Client: My target is an HTH cro/C1-type domain-containing protein from Planctomycetota.

Target sequence: MMEVMAKTDKGKTFGRLLKKLRVEEANIGLRAFSDLINMKPSNLSNIERGRIPPPANREAIDNICNALGLAKTDPRRDELFDLAARAKNRIPADVADAVKEQPGIPVLVRTVANKQLSERKIRELAEYIKKFY

Starting binder: SSEEVVNEKAQPLLFQILRALQALKQPLTDEERQAEIDALENAKNELSDALEEAKAEGDLTEEQIKVAEILKEIAEFLIDKLKAR

Consultant: Every structure and binding outcome here comes from a model, not a measurement.

Client: The first trial is F15Y+E73V. Binder F15 rests against target I91 and P92, and E73 salt-bridges target K130. Help, hindrance or neither?

Consultant: A large predicted hindrance, with no reliable bound arrangement. The added hydroxyl or the lost charge could be responsible.

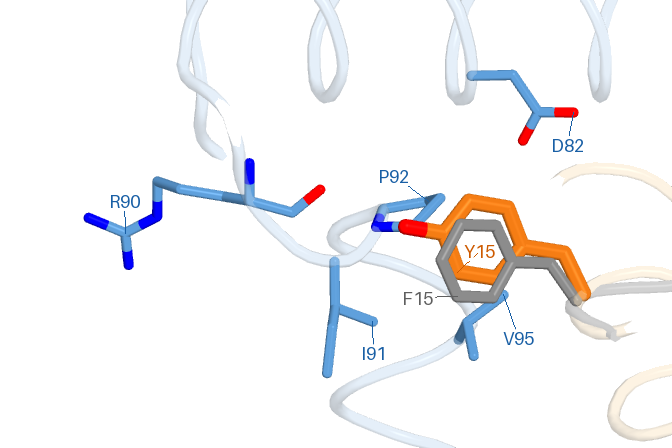
F15Y overlaid on the earlier pose near target I91 and P92, with the old side chain gray, the new orange and target residues blue, as in all close-ups. The close-ups each come from a single predicted structure, whose polar contacts are dashed; the description keeps to bonds found in a majority of the models.

Client: F77 lies against target I129, K130 and Y133, and L78 against I129. How would F77Q+L78F change engagement?

Consultant: It weakens predicted engagement greatly, and no convincing complex forms. Glutamine may be too polar for this patch, or phenylalanine at 78 too bulky.

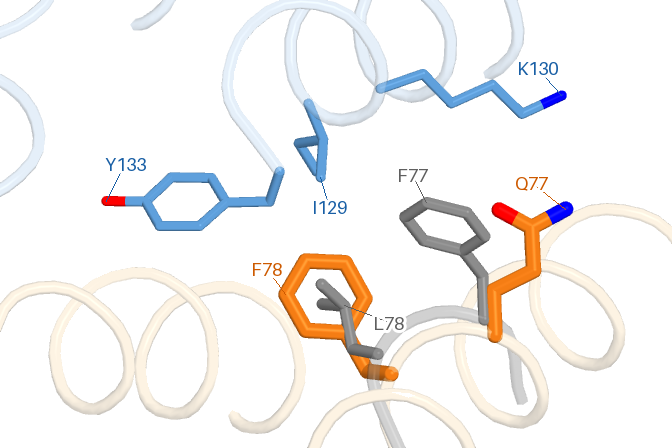
F77Q+L78F beside target I129, K130 and Y133.

Client: V67, on helix 3, touches target L117, S118 and E119. How's binding affected by V67I?

Consultant: Positively, in the model, so this becomes the incumbent. Isoleucine keeps those partners and probably fills the space better with its extra carbon, although binder L14 loses target L117.

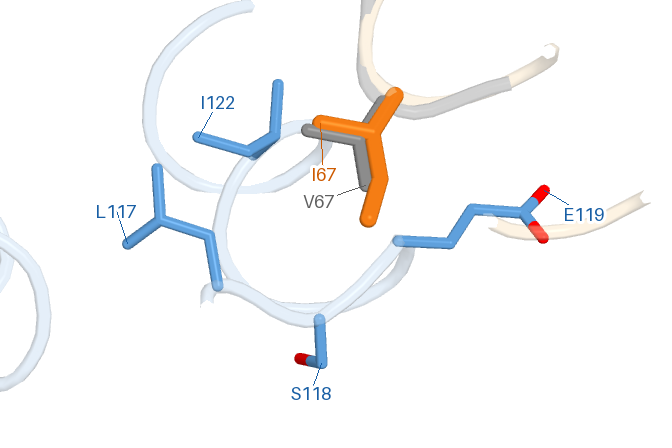
V67I beside target L117, S118, E119 and I122.

Client: L21, on helix 1, nestles against target I129 and Y133. Your verdict on L21K?

Consultant: A major hindrance, the predictions say, with no dependable pose. Burying a charge against those hydrophobic side chains is probably costly.

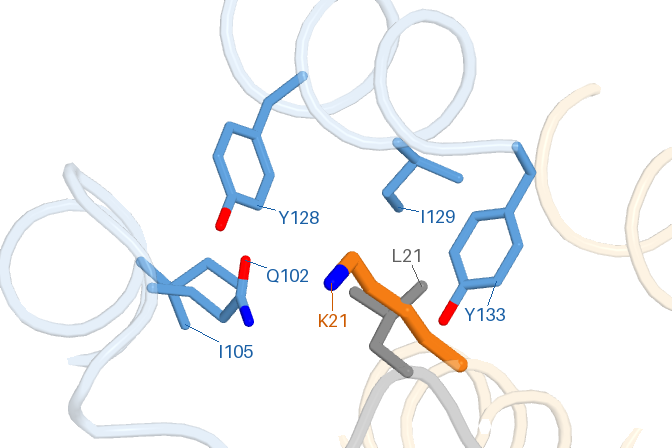
L21K near target I105, I129 and Y133.

Client: And how would L21F, at that same spot, change engagement?

Consultant: It weakens modelled engagement sharply. The ring keeps both partners and adds target Y128 and F132, but binder Q22 and K25 lose their hydrogen bonds to target E101. The site seems to need leucine's size as well as its hydrophobicity.

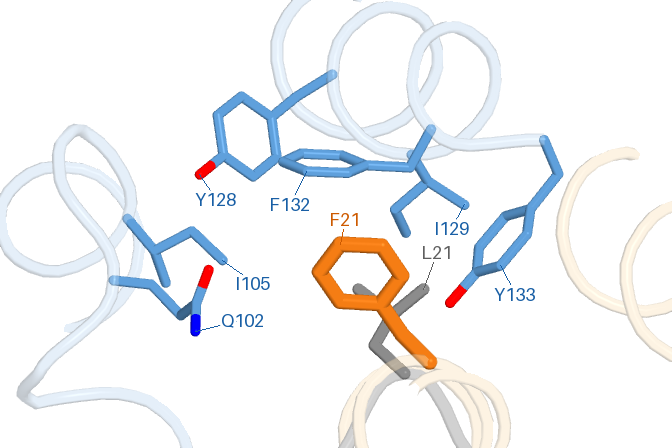
L21F among target Y128, I129, F132 and Y133.

Client: E63 hydrogen-bonds to the backbone of target E119, and L71 touches target I122. What does E63D+L71V do to binding?

Consultant: The predicted effect is strongly negative. V71 still reaches I122, but D63 loses the hydrogen bond and sits near E119's like charge. Either shortened side chain could contribute.

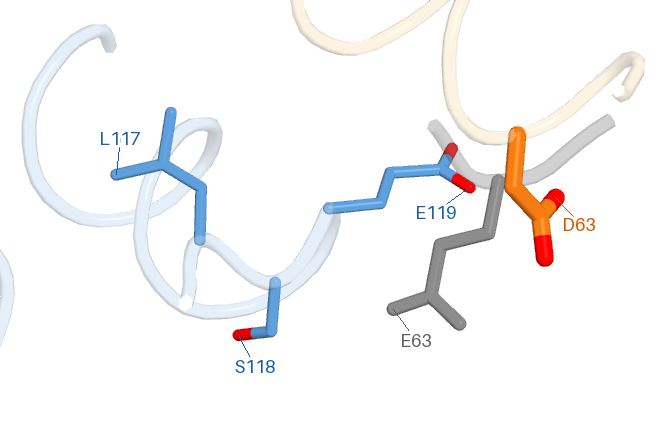
E63D near target S118 and E119.

Client: Neither P12 nor I37 contacts the target steadily. Does P12R+I37V help or hinder?

Consultant: It's a predicted help, and both mutations join the incumbent. R12 only grazes target D9 and V37 makes no steady contact, so contacts explain little. Removing proline might stabilize helix 1.

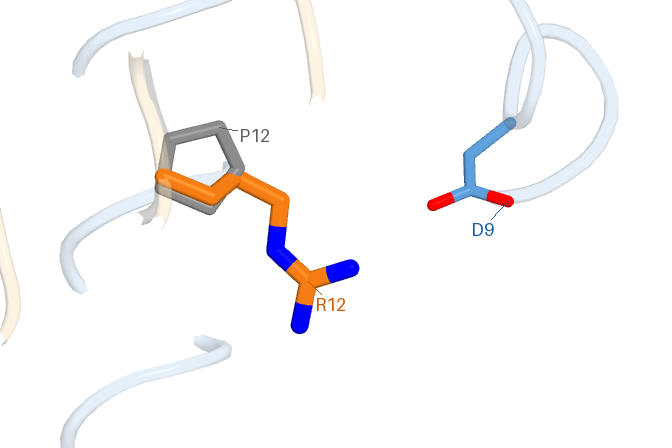
P12R near target D9.

Client: K25 now salt-bridges target E101, hydrogen-bonds to its backbone and touches Q102, while E73 has no steady partner. How would K25Q+E73D change engagement?

Consultant: It weakens computed engagement considerably. Q25 bonds to target Y133 instead, D73 salt-bridges target K130, and binder F15 loses target V112. I suspect the lost E101 pairing, though the two mutations aren't separated.

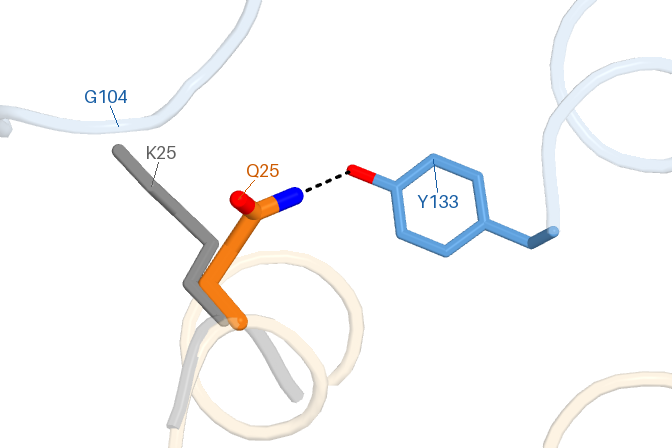
K25Q near target G104 and Y133, with the old binder overlaid on the new pose.

Client: E4 just brushes target K7, and E31, on helix 2, hydrogen-bonds to target T73. How's binding affected by E4Q+E31Y?

Consultant: Very negatively, by prediction, with no credible bound pose. The ring might fit poorly beside T73, but that's a guess.

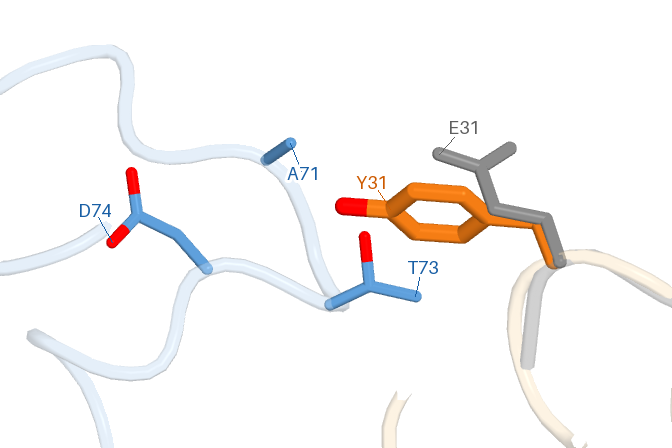
E31Y overlaid on the earlier pose near target A71, T73 and D74.

Client: Back to K25, which holds target E101 and Q102. What's your verdict on K25N alone?

Consultant: A large hindrance in the model. N25 turns to target Y133, while binder Q16 and Q22 lose hydrogen bonds to target D78 and E101. Both neutral amides abandon E101, suggesting that lysine's reach and charge matter.

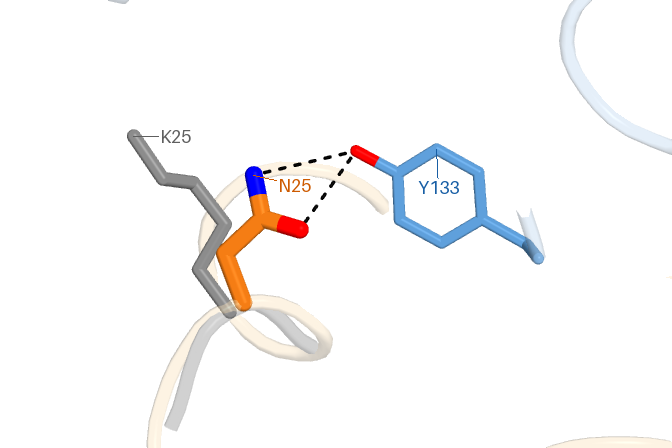
K25N beside target Y133, with the old binder overlaid on the new pose.

Client: I67 sits against target L117, S118 and E119, and L71 against I122. What would I67L+L71S do to engagement?

Consultant: Weaken it severely, the model suggests, leaving no trustworthy complex. Serine removes hydrophobic bulk and leucine branches differently, so either could spoil the fit.

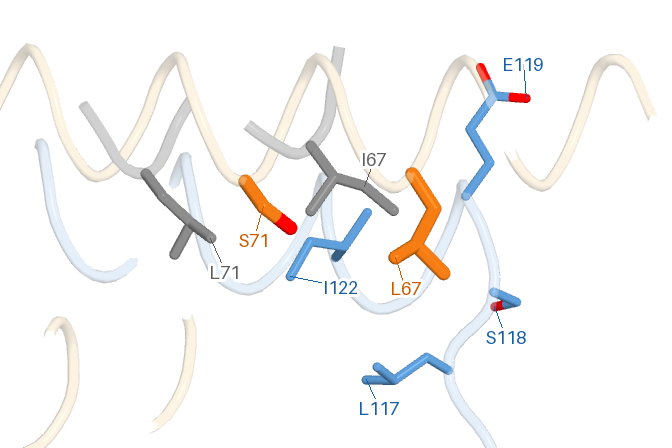
I67L+L71S near target L117, S118, E119 and I122.

Client: R19 salt-bridges target D78, D82 and D94, while Q22 touches target A98 and hydrogen-bonds to E101. How does binding fare with R19F+Q22E?

Consultant: Far worse, as predicted, with no convincing pose. Phenylalanine can't pair with the aspartates, and glutamate would probably repel E101. Either may suffice.

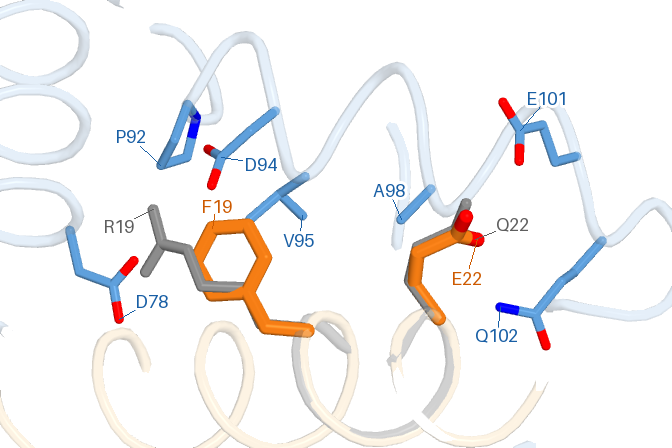
R19F+Q22E overlaid on the earlier pose near target D78, D94, A98 and E101.

Client: Q11 hydrogen-bonds to the backbone of target V112, and E36 has no steady target contact. Is Q11Y+E36K a help, a hindrance or neither?

Consultant: A large predicted help, so both enter the incumbent. Y11 bonds to target K115's backbone and lies against K115 and L117, though binder L14 and L78 lose target V112 and I129. The ring's fit on this loop is the likelier cause, since K36 finds no steady partner, but neither mutation is tried alone.

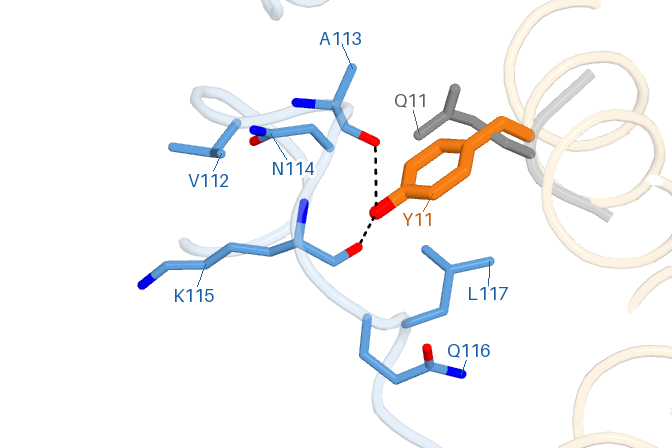
Q11Y beside target V112, K115 and L117.

Client: E4 now lacks a steady partner, and F15 touches target I91, P92 and V95. How would E4K+F15Y change engagement?

Consultant: It leaves predicted engagement about unchanged, and the incumbent stays. Y15 keeps all three partners, and K4 skims target T8. Tyrosine seems tolerated, which casts suspicion on E73V in the first trial, although the surrounding design differs.

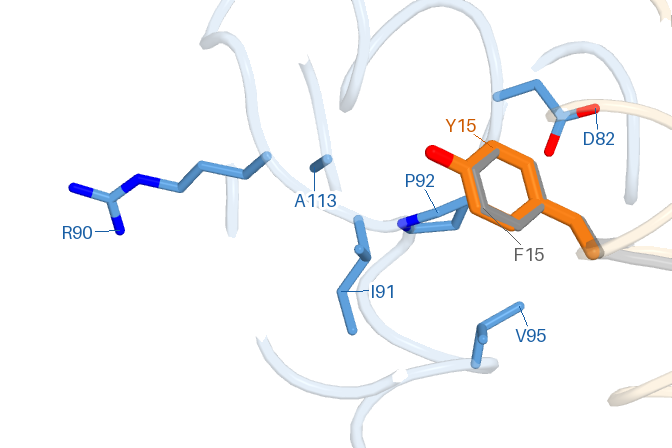
F15Y beside target I91, P92 and V95.

Client: E8 salt-bridges target R86, and E31 hydrogen-bonds to target T73. How's binding affected by E8A+E31R?

Consultant: It isn't, really, in the model, so neither is kept. A8 loses the bridge, and R31 touches T73 without the hydrogen bond. Both bonds look dispensable, so losing the T73 bond probably doesn't explain the E4Q+E31Y result.

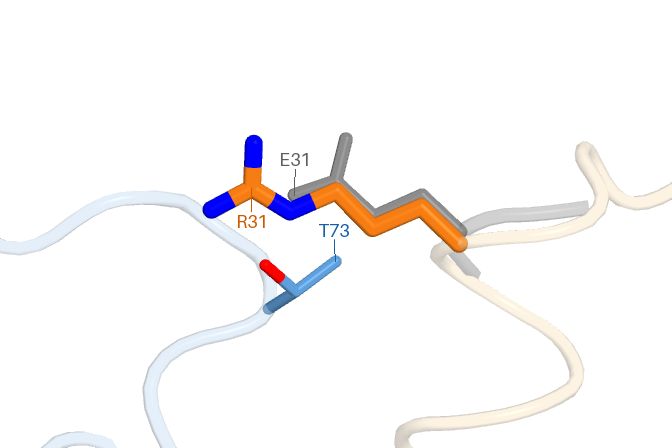
E31R beside target T73.

Client: With E8 paired to target R86 and L71 against target I122, what's your verdict on E8K+L71M?

Consultant: Neither help nor hindrance, by prediction, and the incumbent stands. K8 sits near R86's like charge, while M71 keeps I122 and adds target L117. Both may be tolerated, or a gain may offset a loss.

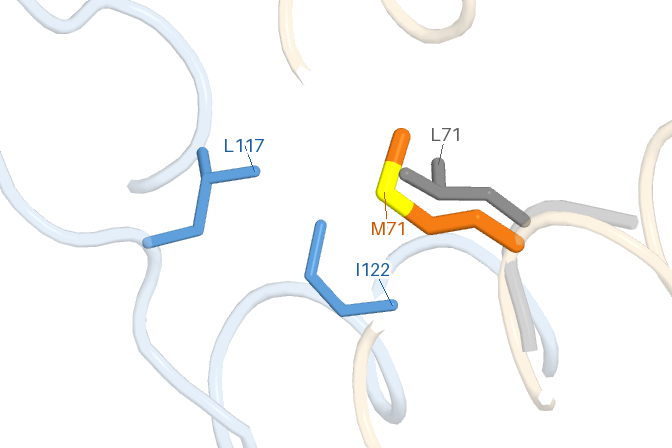
L71M beside target L117 and I122.

Client: Which design is best overall?

Consultant: The one carrying Q11Y+P12R+E36K+I37V+V67I. It is predicted to bind far better than the start, with a confidently modelled interface.

Final binder: SSEEVVNEKAYRLLFQILRALQALKQPLTDEERQAKVDALENAKNELSDALEEAKAEGDLTEEQIKIAEILKEIAEFLIDKLKAR

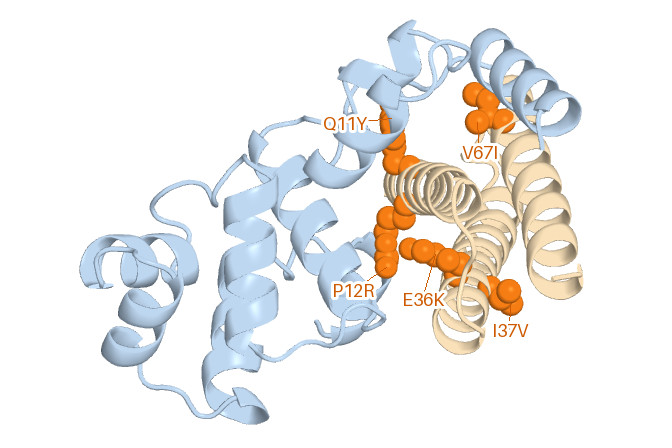
The final complex, with the target pale blue, the binder pale orange and side chains that differ from the start as orange spheres.

Client: So what does this target want from a binder?

Consultant: The predictions favor hydrophobic packing from helices 1 and 3, flanked by complementary charges. On helix 1, that means tyrosine at 11 for target K115 and L117, an aromatic at 15 for I91 and P92, and leucine at 21 for I129 and Y133. R19 matches the target's aspartate cluster, while Q22 and K25 hold its E101.

On helix 3, they favor isoleucine at 67 against target L117 to E119, leucine or methionine at 71 against I122, and F77 against I129 and Y133. Binder position 8 appears forgiving.

The clearest things to avoid are lysine or phenylalanine at 21 and asparagine at 25. Shortening 63 or 71, removing R19's charge, making 22 acidic, making 77 polar, and placing tyrosine at 31 or valine at 73 also look risky, though that evidence comes only from paired mutations.